Scientist: The target is a winged helix-turn-helix transcriptional regulator from Micromonospora, or possibly one domain of it: MLDGAPRLDDRPARATTGTGDAGRRRRTGPVELVTVPVGAAAEPARTGLVLRPVRRTALLDGAPLALTRREYDLLLFLAHRPDQALGREELLREVWGHGPCLGARTVDVHVSRLRHKLADRGPVITTVHGIGYRLDRAERLRIAAG

The starting design is a 72-residue minibinder: NNNSPEYIIILMKLLEKILEKAKAQKKKVDKAHREWKKSDGKDEKKKFDKYSEENDKLEDLADEWLEVYAML

Predicted starting complex, target first:
Amino acid sequence: MLDGAPRLDDRPARATTGTGDAGRRRRTGPVELVTVPVGAAAEPARTGLVLRPVRRTALLDGAPLALTRREYDLLLFLAHRPDQALGREELLREVWGHGPCLGARTVDVHVSRLRHKLADRGPVITTVHGIGYRLDRAERLRIAAG
Amino acid sequence: NNNSPEYIIILMKLLEKILEKAKAQKKKVDKAHREWKKSDGKDEKKKFDKYSEENDKLEDLADEWLEVYAML
Repeated sequence: MLDGAPRLDDRPARATTGTGDAGRRRRTGPVELVTVPVGAAAEPARTGLVLRPVRRTALLDGAPLALTRREYDLLLFLAHRPDQALGREELLREVWGHGPCLGARTVDVHVSRLRHKLADRGPVITTVHGIGYRLDRAERLRIAAG
Repeated sequence: NNNSPEYIIILMKLLEKILEKAKAQKKKVDKAHREWKKSDGKDEKKKFDKYSEENDKLEDLADEWLEVYAML
């Protein structure tokens, strides 16, 4: 399946090395380097979502995507655990910590905001009823080194 | 001396004040959540934005509490 949306004849190698970092806490280092080949025409490397965790920046379809700290942290946590349904209490603990009075609905608020910001262009945050949330369409997401 | 009894008492009083604010803010969050759940399509986004805003205030108080707690 297409990871990101490279040109037909120079697709980058599948992003395959991040799975070894599943289970990391709130912050992880670079999971995988994604290299986008240079083509002869204007580069379509602007499709999808690109996260640069060291710089704390995000691009959606090549344009800056404004994310709050918690939106970024939640998205990055999910991105490191593709195809895993993660419970709301686990997400609360790992992304927000154990400050007083916070409940799992905090996660729901941020998922709703992320869904709006990602629309149809980025990875998809899927509700897994009875469990929590899972990141799907990870081919639309790259985590860049640096 | 950050370990003095007076310093510790000041921090504990501060933690108690932040917790009281967080409990009050949680009531505002719960009210805004109920109002959002009751809303229809015309008001739904406005009610969600209010709920999200009140929830952000609660998160800030929870973070403030944790920062002070870490000073103990």

Where do they meet?

Colleague: Every structure and binding outcome here is computed, not measured. The binder's two helices lie against a target loop, Gly97 to Leu102, and helical residues including Trp96, Thr106 and Val109. Target arginines 69, 70, 105 and 113 give the site positive charge.

Scientist: If Leu19Tyr, His33Asp, Tyr51Asp and Asn55Tyr were made in the binder, would binding suffer?

Colleague: Yes, badly, the prediction says. The original residues touch the target's Pro100, Arg105, Val109 and Thr106, respectively. The variant cannot be placed reliably, so no single mutation can be blamed.

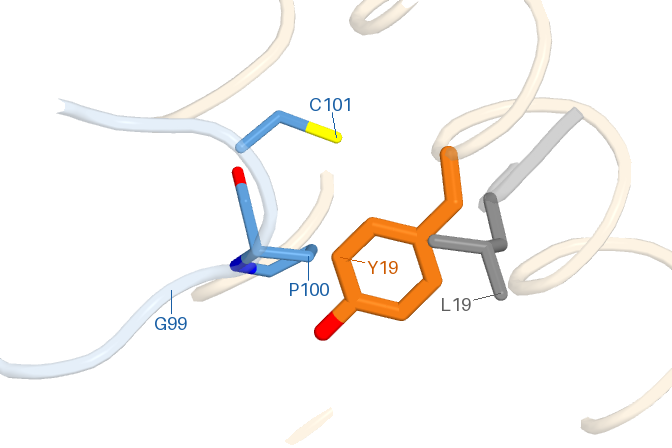
Leu19Tyr overlaid on the earlier pose near target Pro100, with the old side chain gray, the new one orange and target residues blue. Each close-up shows one of several predicted models, with close polar atoms joined by dashes; the discussion ignores those that don't recur across predictions.

Scientist: Does Ala62Asn strengthen or weaken the complex?

Colleague: Neither, as modelled. Ala62, in the second helix, rests against the target's Gly99 and Leu102. Asparagine keeps both contacts and hydrogen-bonds to the backbone of target Cys101. But the binder shifts, losing contacts from its Lys26 to Cys101 and its Asp63 to Arg69, which may cancel the benefit. The starting design remains the parent sequence.

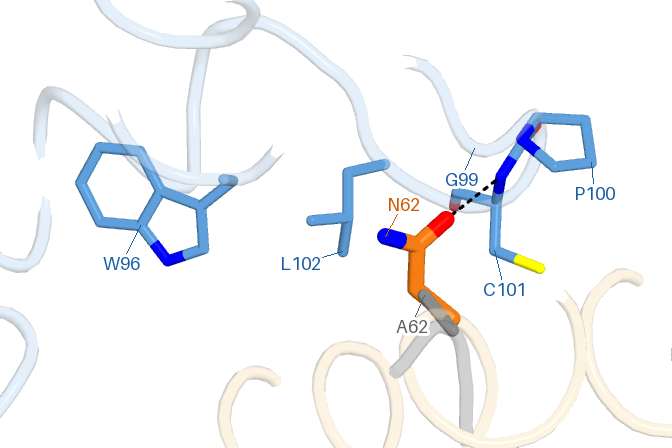
Ala62Asn beside target Trp96 and Gly99 to Leu102.

Scientist: Say we engineered in Ser52Tyr and Asp63Tyr. Gain, loss, or no real change?

Colleague: A large predicted loss, with no trustworthy pose. Ser52 hydrogen-bonds to target Arg113, and Asp63 forms salt bridges with target Arg69 and Arg70. Two bulky, uncharged rings probably fit these polar spots poorly.

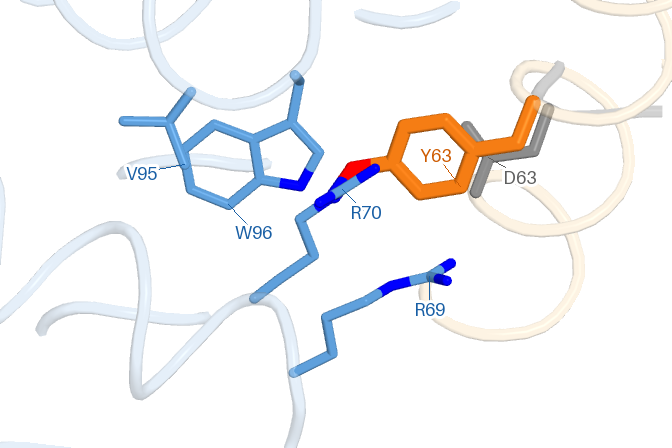
Asp63Tyr near target Arg69, Arg70 and Trp96.

Scientist: Gain, loss or no change from Trp36Phe with Ala62Asn?

Colleague: A computed gain, and this becomes the parent sequence. Trp36, in the first helix, has no lasting target contact, whereas phenylalanine meets target Leu8. In the shifted pose, Asn62 hydrogen-bonds to the target backbone at both Trp96 and Cys101. Since Ala62Asn alone changes little, Phe36 appears to contribute, by itself or by helping the asparagine settle.

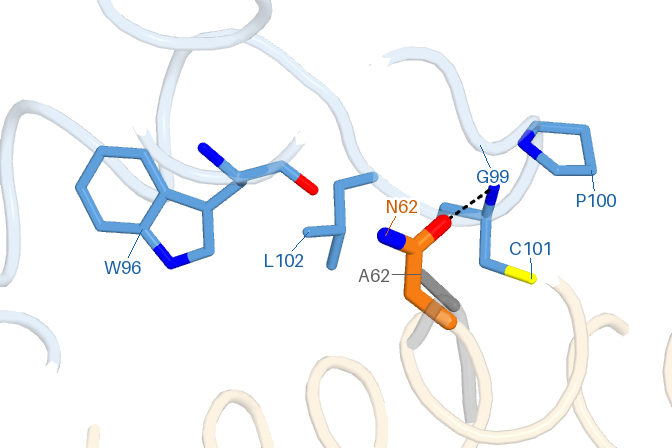
Ala62Asn by target Trp96 and Cys101, with the old binder overlaid on the new pose.

Scientist: Would binding suffer with Lys45Phe and Trp65Phe?

Colleague: Yes, it is predicted to. Position 45 has no stable target contact either way. Trp65 covers the target's Gly99 and Pro100, while the smaller ring reaches only Pro100. The binder also moves, parting its Phe36 from target Leu8. Reduced coverage could explain the loss, though neither mutation is isolated.

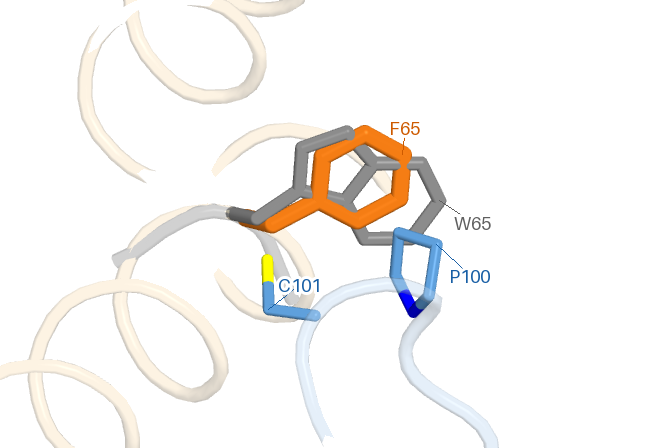
Trp65Phe by target Pro100 and Cys101, with the old binder overlaid on the new pose.

Scientist: Do Asn62Ala and Leu66Glu strengthen or weaken the complex?

Colleague: They weaken it in the model. Leu66 touches target Gly99, and glutamate adds hydrogen bonds to the backbone of His98 and Gly99. Alanine, however, gives up both of Asn62's backbone bonds, and binder Trp65 slips off Gly99. The new bonds may not repay those losses and the cost of stripping water from a carboxylate.

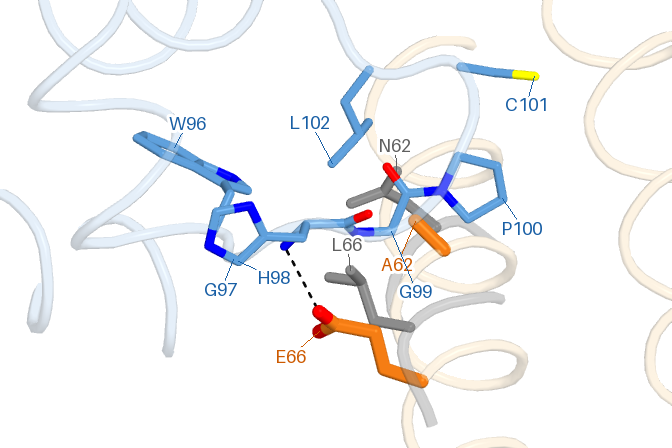
Asn62Ala and Leu66Glu along target Trp96 to Leu102.

Scientist: Suppose we introduced Ala22Met. Gain, loss, or no real change?

Colleague: A predicted loss. Ala22, in the first helix, touches target Cys101, and methionine reaches Pro100 too. Meanwhile binder Asn62 loses its contacts with Gly99 and Cys101, including a hydrogen bond. In this setting, the extra nonpolar contact seems not to cover that cost.

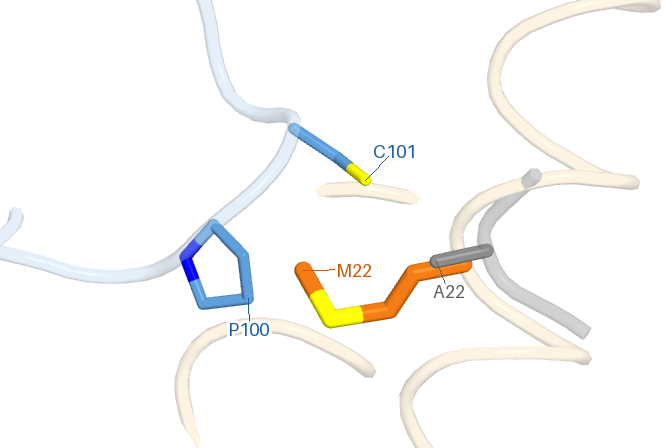
Ala22Met beside target Pro100 and Cys101.

Scientist: Gain, loss or no change from Leu19Phe, His33Phe, Lys37Ala and Asp56His?

Colleague: A heavy computed loss, with the binder's placement left uncertain. In the parent sequence, Leu19 meets target Pro100, His33 meets target Arg105, and Lys37 has no firm partner. Asp56 pairs with target Arg113, so removing its negative charge is one plausible cause among several.

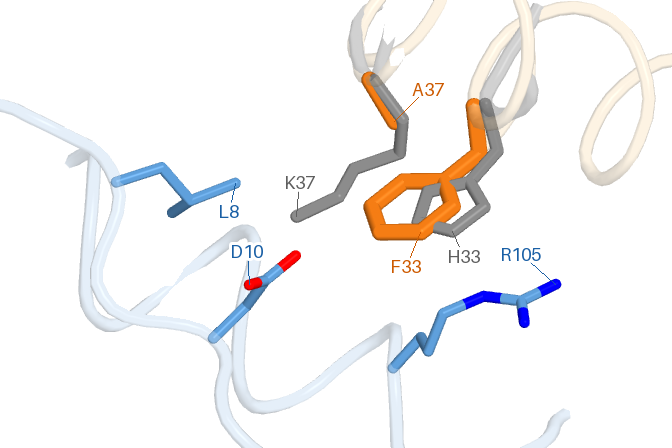
His33Phe and Lys37Ala overlaid on the earlier pose near target Leu8, Asp10 and Arg105.

Scientist: If Ile10Tyr, Ala22Met, Lys26Leu and Asn55Met were made, would binding suffer?

Colleague: No, it is expected to improve, and all four enter the parent sequence. Lys26 sits near the target's like-charged Arg105, and leucine removes that charge while only grazing the target. Met55 trades a hydrogen bond to target Thr106 for packing against Thr106 and Arg105. Met22 again spans Pro100 and Cys101, and position 10 stays out of contact. Because Ala22Met alone fares worse, the other mutations or the shifted pose probably make the difference.

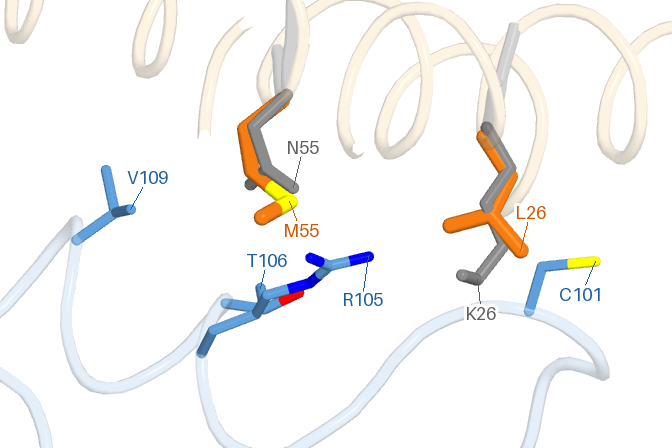
Asn55Met and Lys26Leu near target Cys101, Arg105 and Thr106, with the old binder overlaid on the new pose.

Scientist: Does Leu14Asp strengthen or weaken the complex?

Colleague: Neither, by the prediction. Neither side chain at this first-helix position engages the target. Binder Glu59 picks up a salt bridge to target Arg70, without a clear payoff, and the parent sequence keeps Leu14.

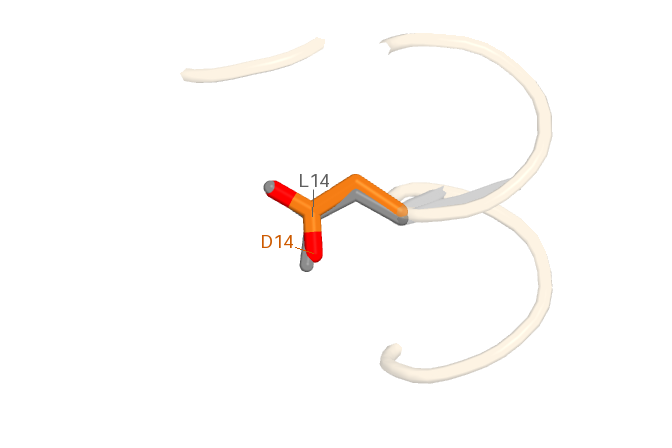
Leu14Asp, with the old binder overlaid on the new pose and no target residue close enough to draw.

Scientist: Say we combined Leu14Asp with Asp63Gln. Gain, loss, or no real change?

Colleague: A modelled loss. Glutamine only brushes the target's Arg69 and Arg70, where aspartate forms salt bridges. As Leu14Asp alone makes little difference, this step points to the missing negative charge at 63.

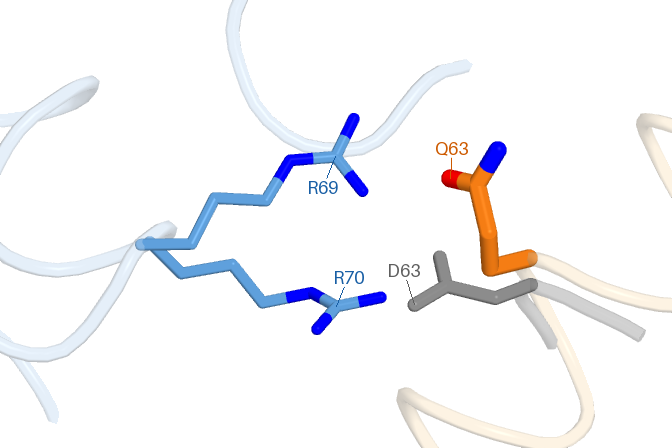
Asp63Gln facing target Arg69 and Arg70.

Scientist: Gain, loss or no change from Asp30Trp, Glu59Phe, Asp63Gln and Leu66Gln?

Colleague: A steep predicted loss, and no dependable pose. In the parent sequence, Asp30 pairs with target Arg105, Glu59 hydrogen-bonds to target Trp96 and His110, and Leu66 touches target Gly97. Counting Asp63, three acids vanish from a face that meets a positive site, which probably matters.

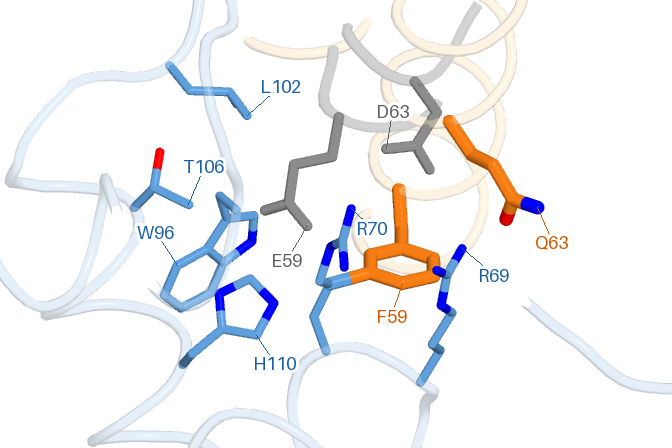
Glu59Phe and Asp63Gln near target Arg69, Arg70, Trp96 and His110.

Scientist: Would binding suffer with Lys23Asn and Glu59Lys?

Colleague: Yes, severely in the model, which finds no convincing arrangement. Lys23 only skims target Cys101, but Glu59 nestles among the target's Trp96, Leu102 and Thr106. Lysine's side chain cannot accept hydrogen bonds and brings positive charge near target Arg70, making it the likelier cause.

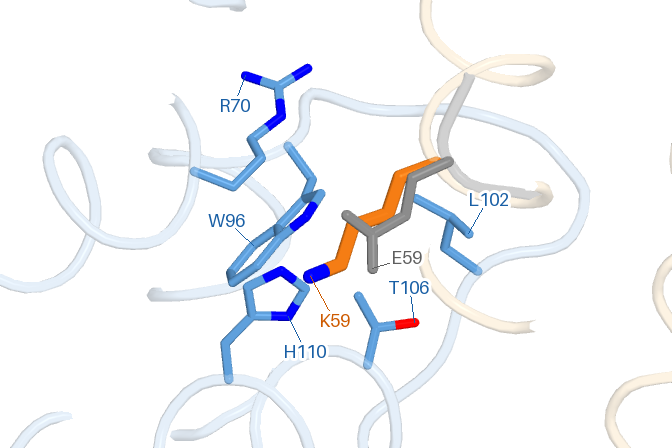
Glu59Lys overlaid on the earlier pose among target Arg70, Trp96, Thr106 and His110.

Scientist: Does Glu59His alone strengthen or weaken the complex?

Colleague: It greatly weakens the predicted complex. Histidine touches the same three target residues and hydrogen-bonds to Thr106, but the bonds to Trp96 and His110 disappear. Filling the space seems insufficient. A carboxylate able to accept both bonds appears important, consistent with the phenylalanine and lysine variants.

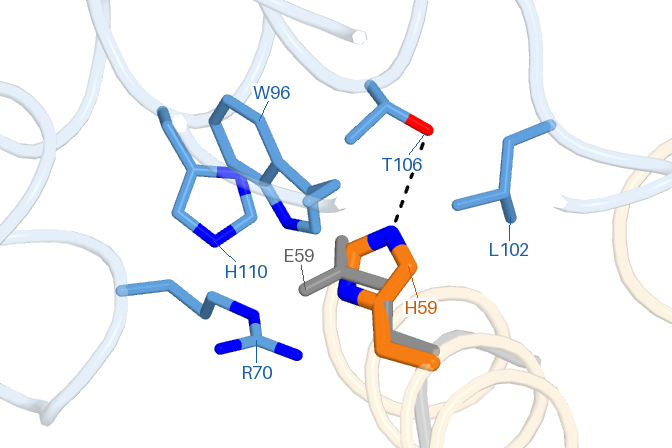
Glu59His among target Trp96, Leu102, Thr106 and His110.

Scientist: Say we engineered in Lys37Arg. Gain, loss, or no real change?

Colleague: A computed loss. Neither residue holds a target contact from this first-helix position, and binder His33 even regains packing against target Arg105. The contacts don't explain the result.

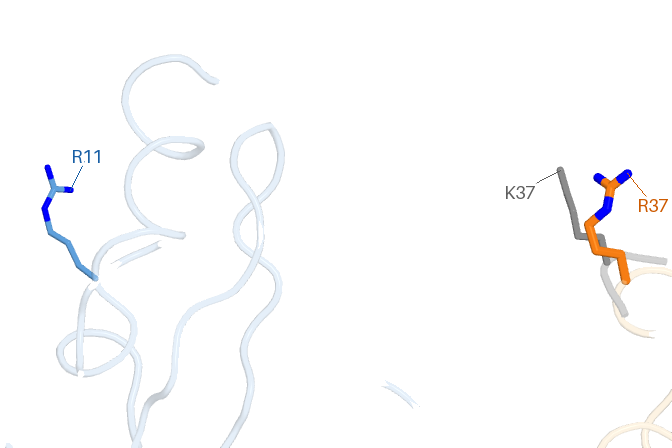
Lys37Arg near target Arg11.

Scientist: Gain, loss or no change from Tyr69Lys?

Colleague: A predicted gain, so the parent sequence takes it up. The binder's position 69, late in the second helix, has no persistent target contact before or after. Lysine might suit the helix or the solvent better, but the interface offers no explanation.

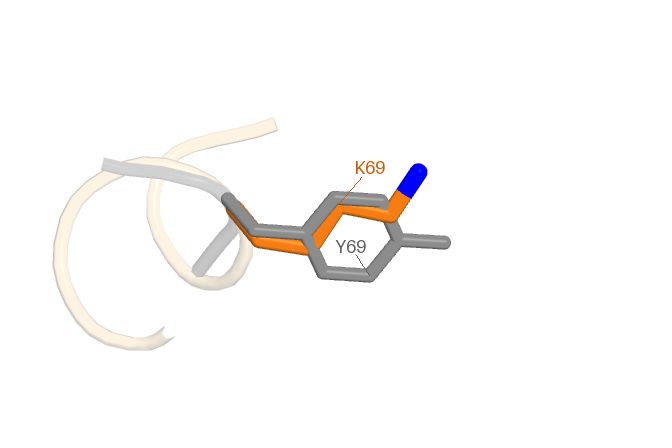
Tyr69Lys, with no target residue close enough to draw.

Scientist: If Met22Ile, Asp30Phe, Trp65Phe and Leu66Ile were made, would binding suffer?

Colleague: Yes, the modelled drop is large. Phe30 replaces the salt bridge to target Arg105 with packing against Arg105 and Val109. Along the target loop, Ile22 swaps Cys101 for Leu102, Phe65 adds Gly99, and Ile66 moves from Gly97 to Gly99. The binder shifts, its His33 loses a hydrogen bond to Arg105, and its Phe48 leaves Val109 and Ser112. Those losses may outweigh the new packing, but the four mutations can't be separated.

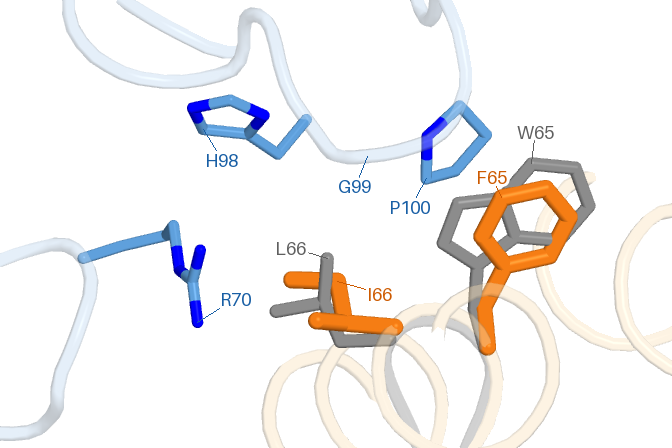
Leu66Ile and Trp65Phe by target His98 to Pro100, with the old binder overlaid on the new pose.

Scientist: Which design comes out best overall?

Colleague: The one carrying Ile10Tyr, Ala22Met, Lys26Leu, Trp36Phe, Asn55Met, Ala62Asn and Tyr69Lys. It is predicted to bind far better than the start, with a confidently modelled interface: NNNSPEYIIYLMKLLEKILEKMKAQLKKVDKAHREFKKSDGKDEKKKFDKYSEEMDKLEDLNDEWLEVKAML

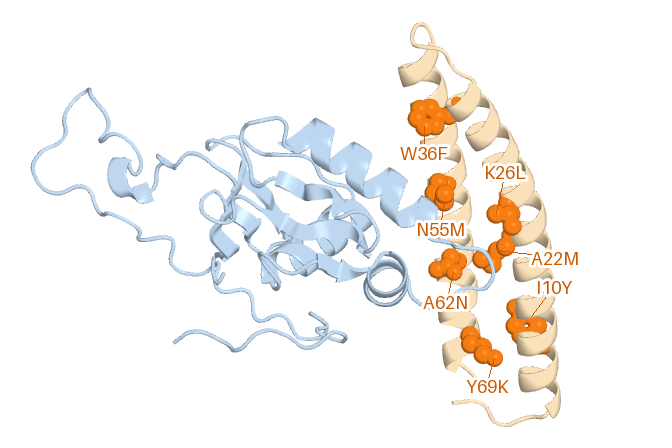
The final complex, with the target pale blue, the binder pale orange and side chains that differ from the start as orange spheres.

Scientist: What does this target want from a binder?

Colleague: The predictions favor acids facing its basic site. The clearest cases are binder Glu59, bonded to target Trp96 and His110, and Asp63, paired with Arg70. Asp30 and Asp56 pair with target Arg105 and Arg113, supported by hydrogen bonds from His33 and Ser52, though these four change only alongside other mutations.

Around the target loop, the favored binder offers nonpolar side chains at Leu19, Met22, Leu58, Trp65 and Leu66, with Asn62 bonding to the backbone at Trp96. Its Phe48 and Tyr51 cover target Val109, and Met55 lies against Arg105 and Thr106. Met22, Met55, Asn62, Phe36 and an uncharged position 26 show benefit only in combinations.

The predictions argue against replacing Glu59, neutralizing Asp63, or trading several polar contacts for bulky rings. Added contacts do not reliably improve computed binding, especially when they displace existing ones, and positions without a target contact, such as 37 and 69, can still change the result.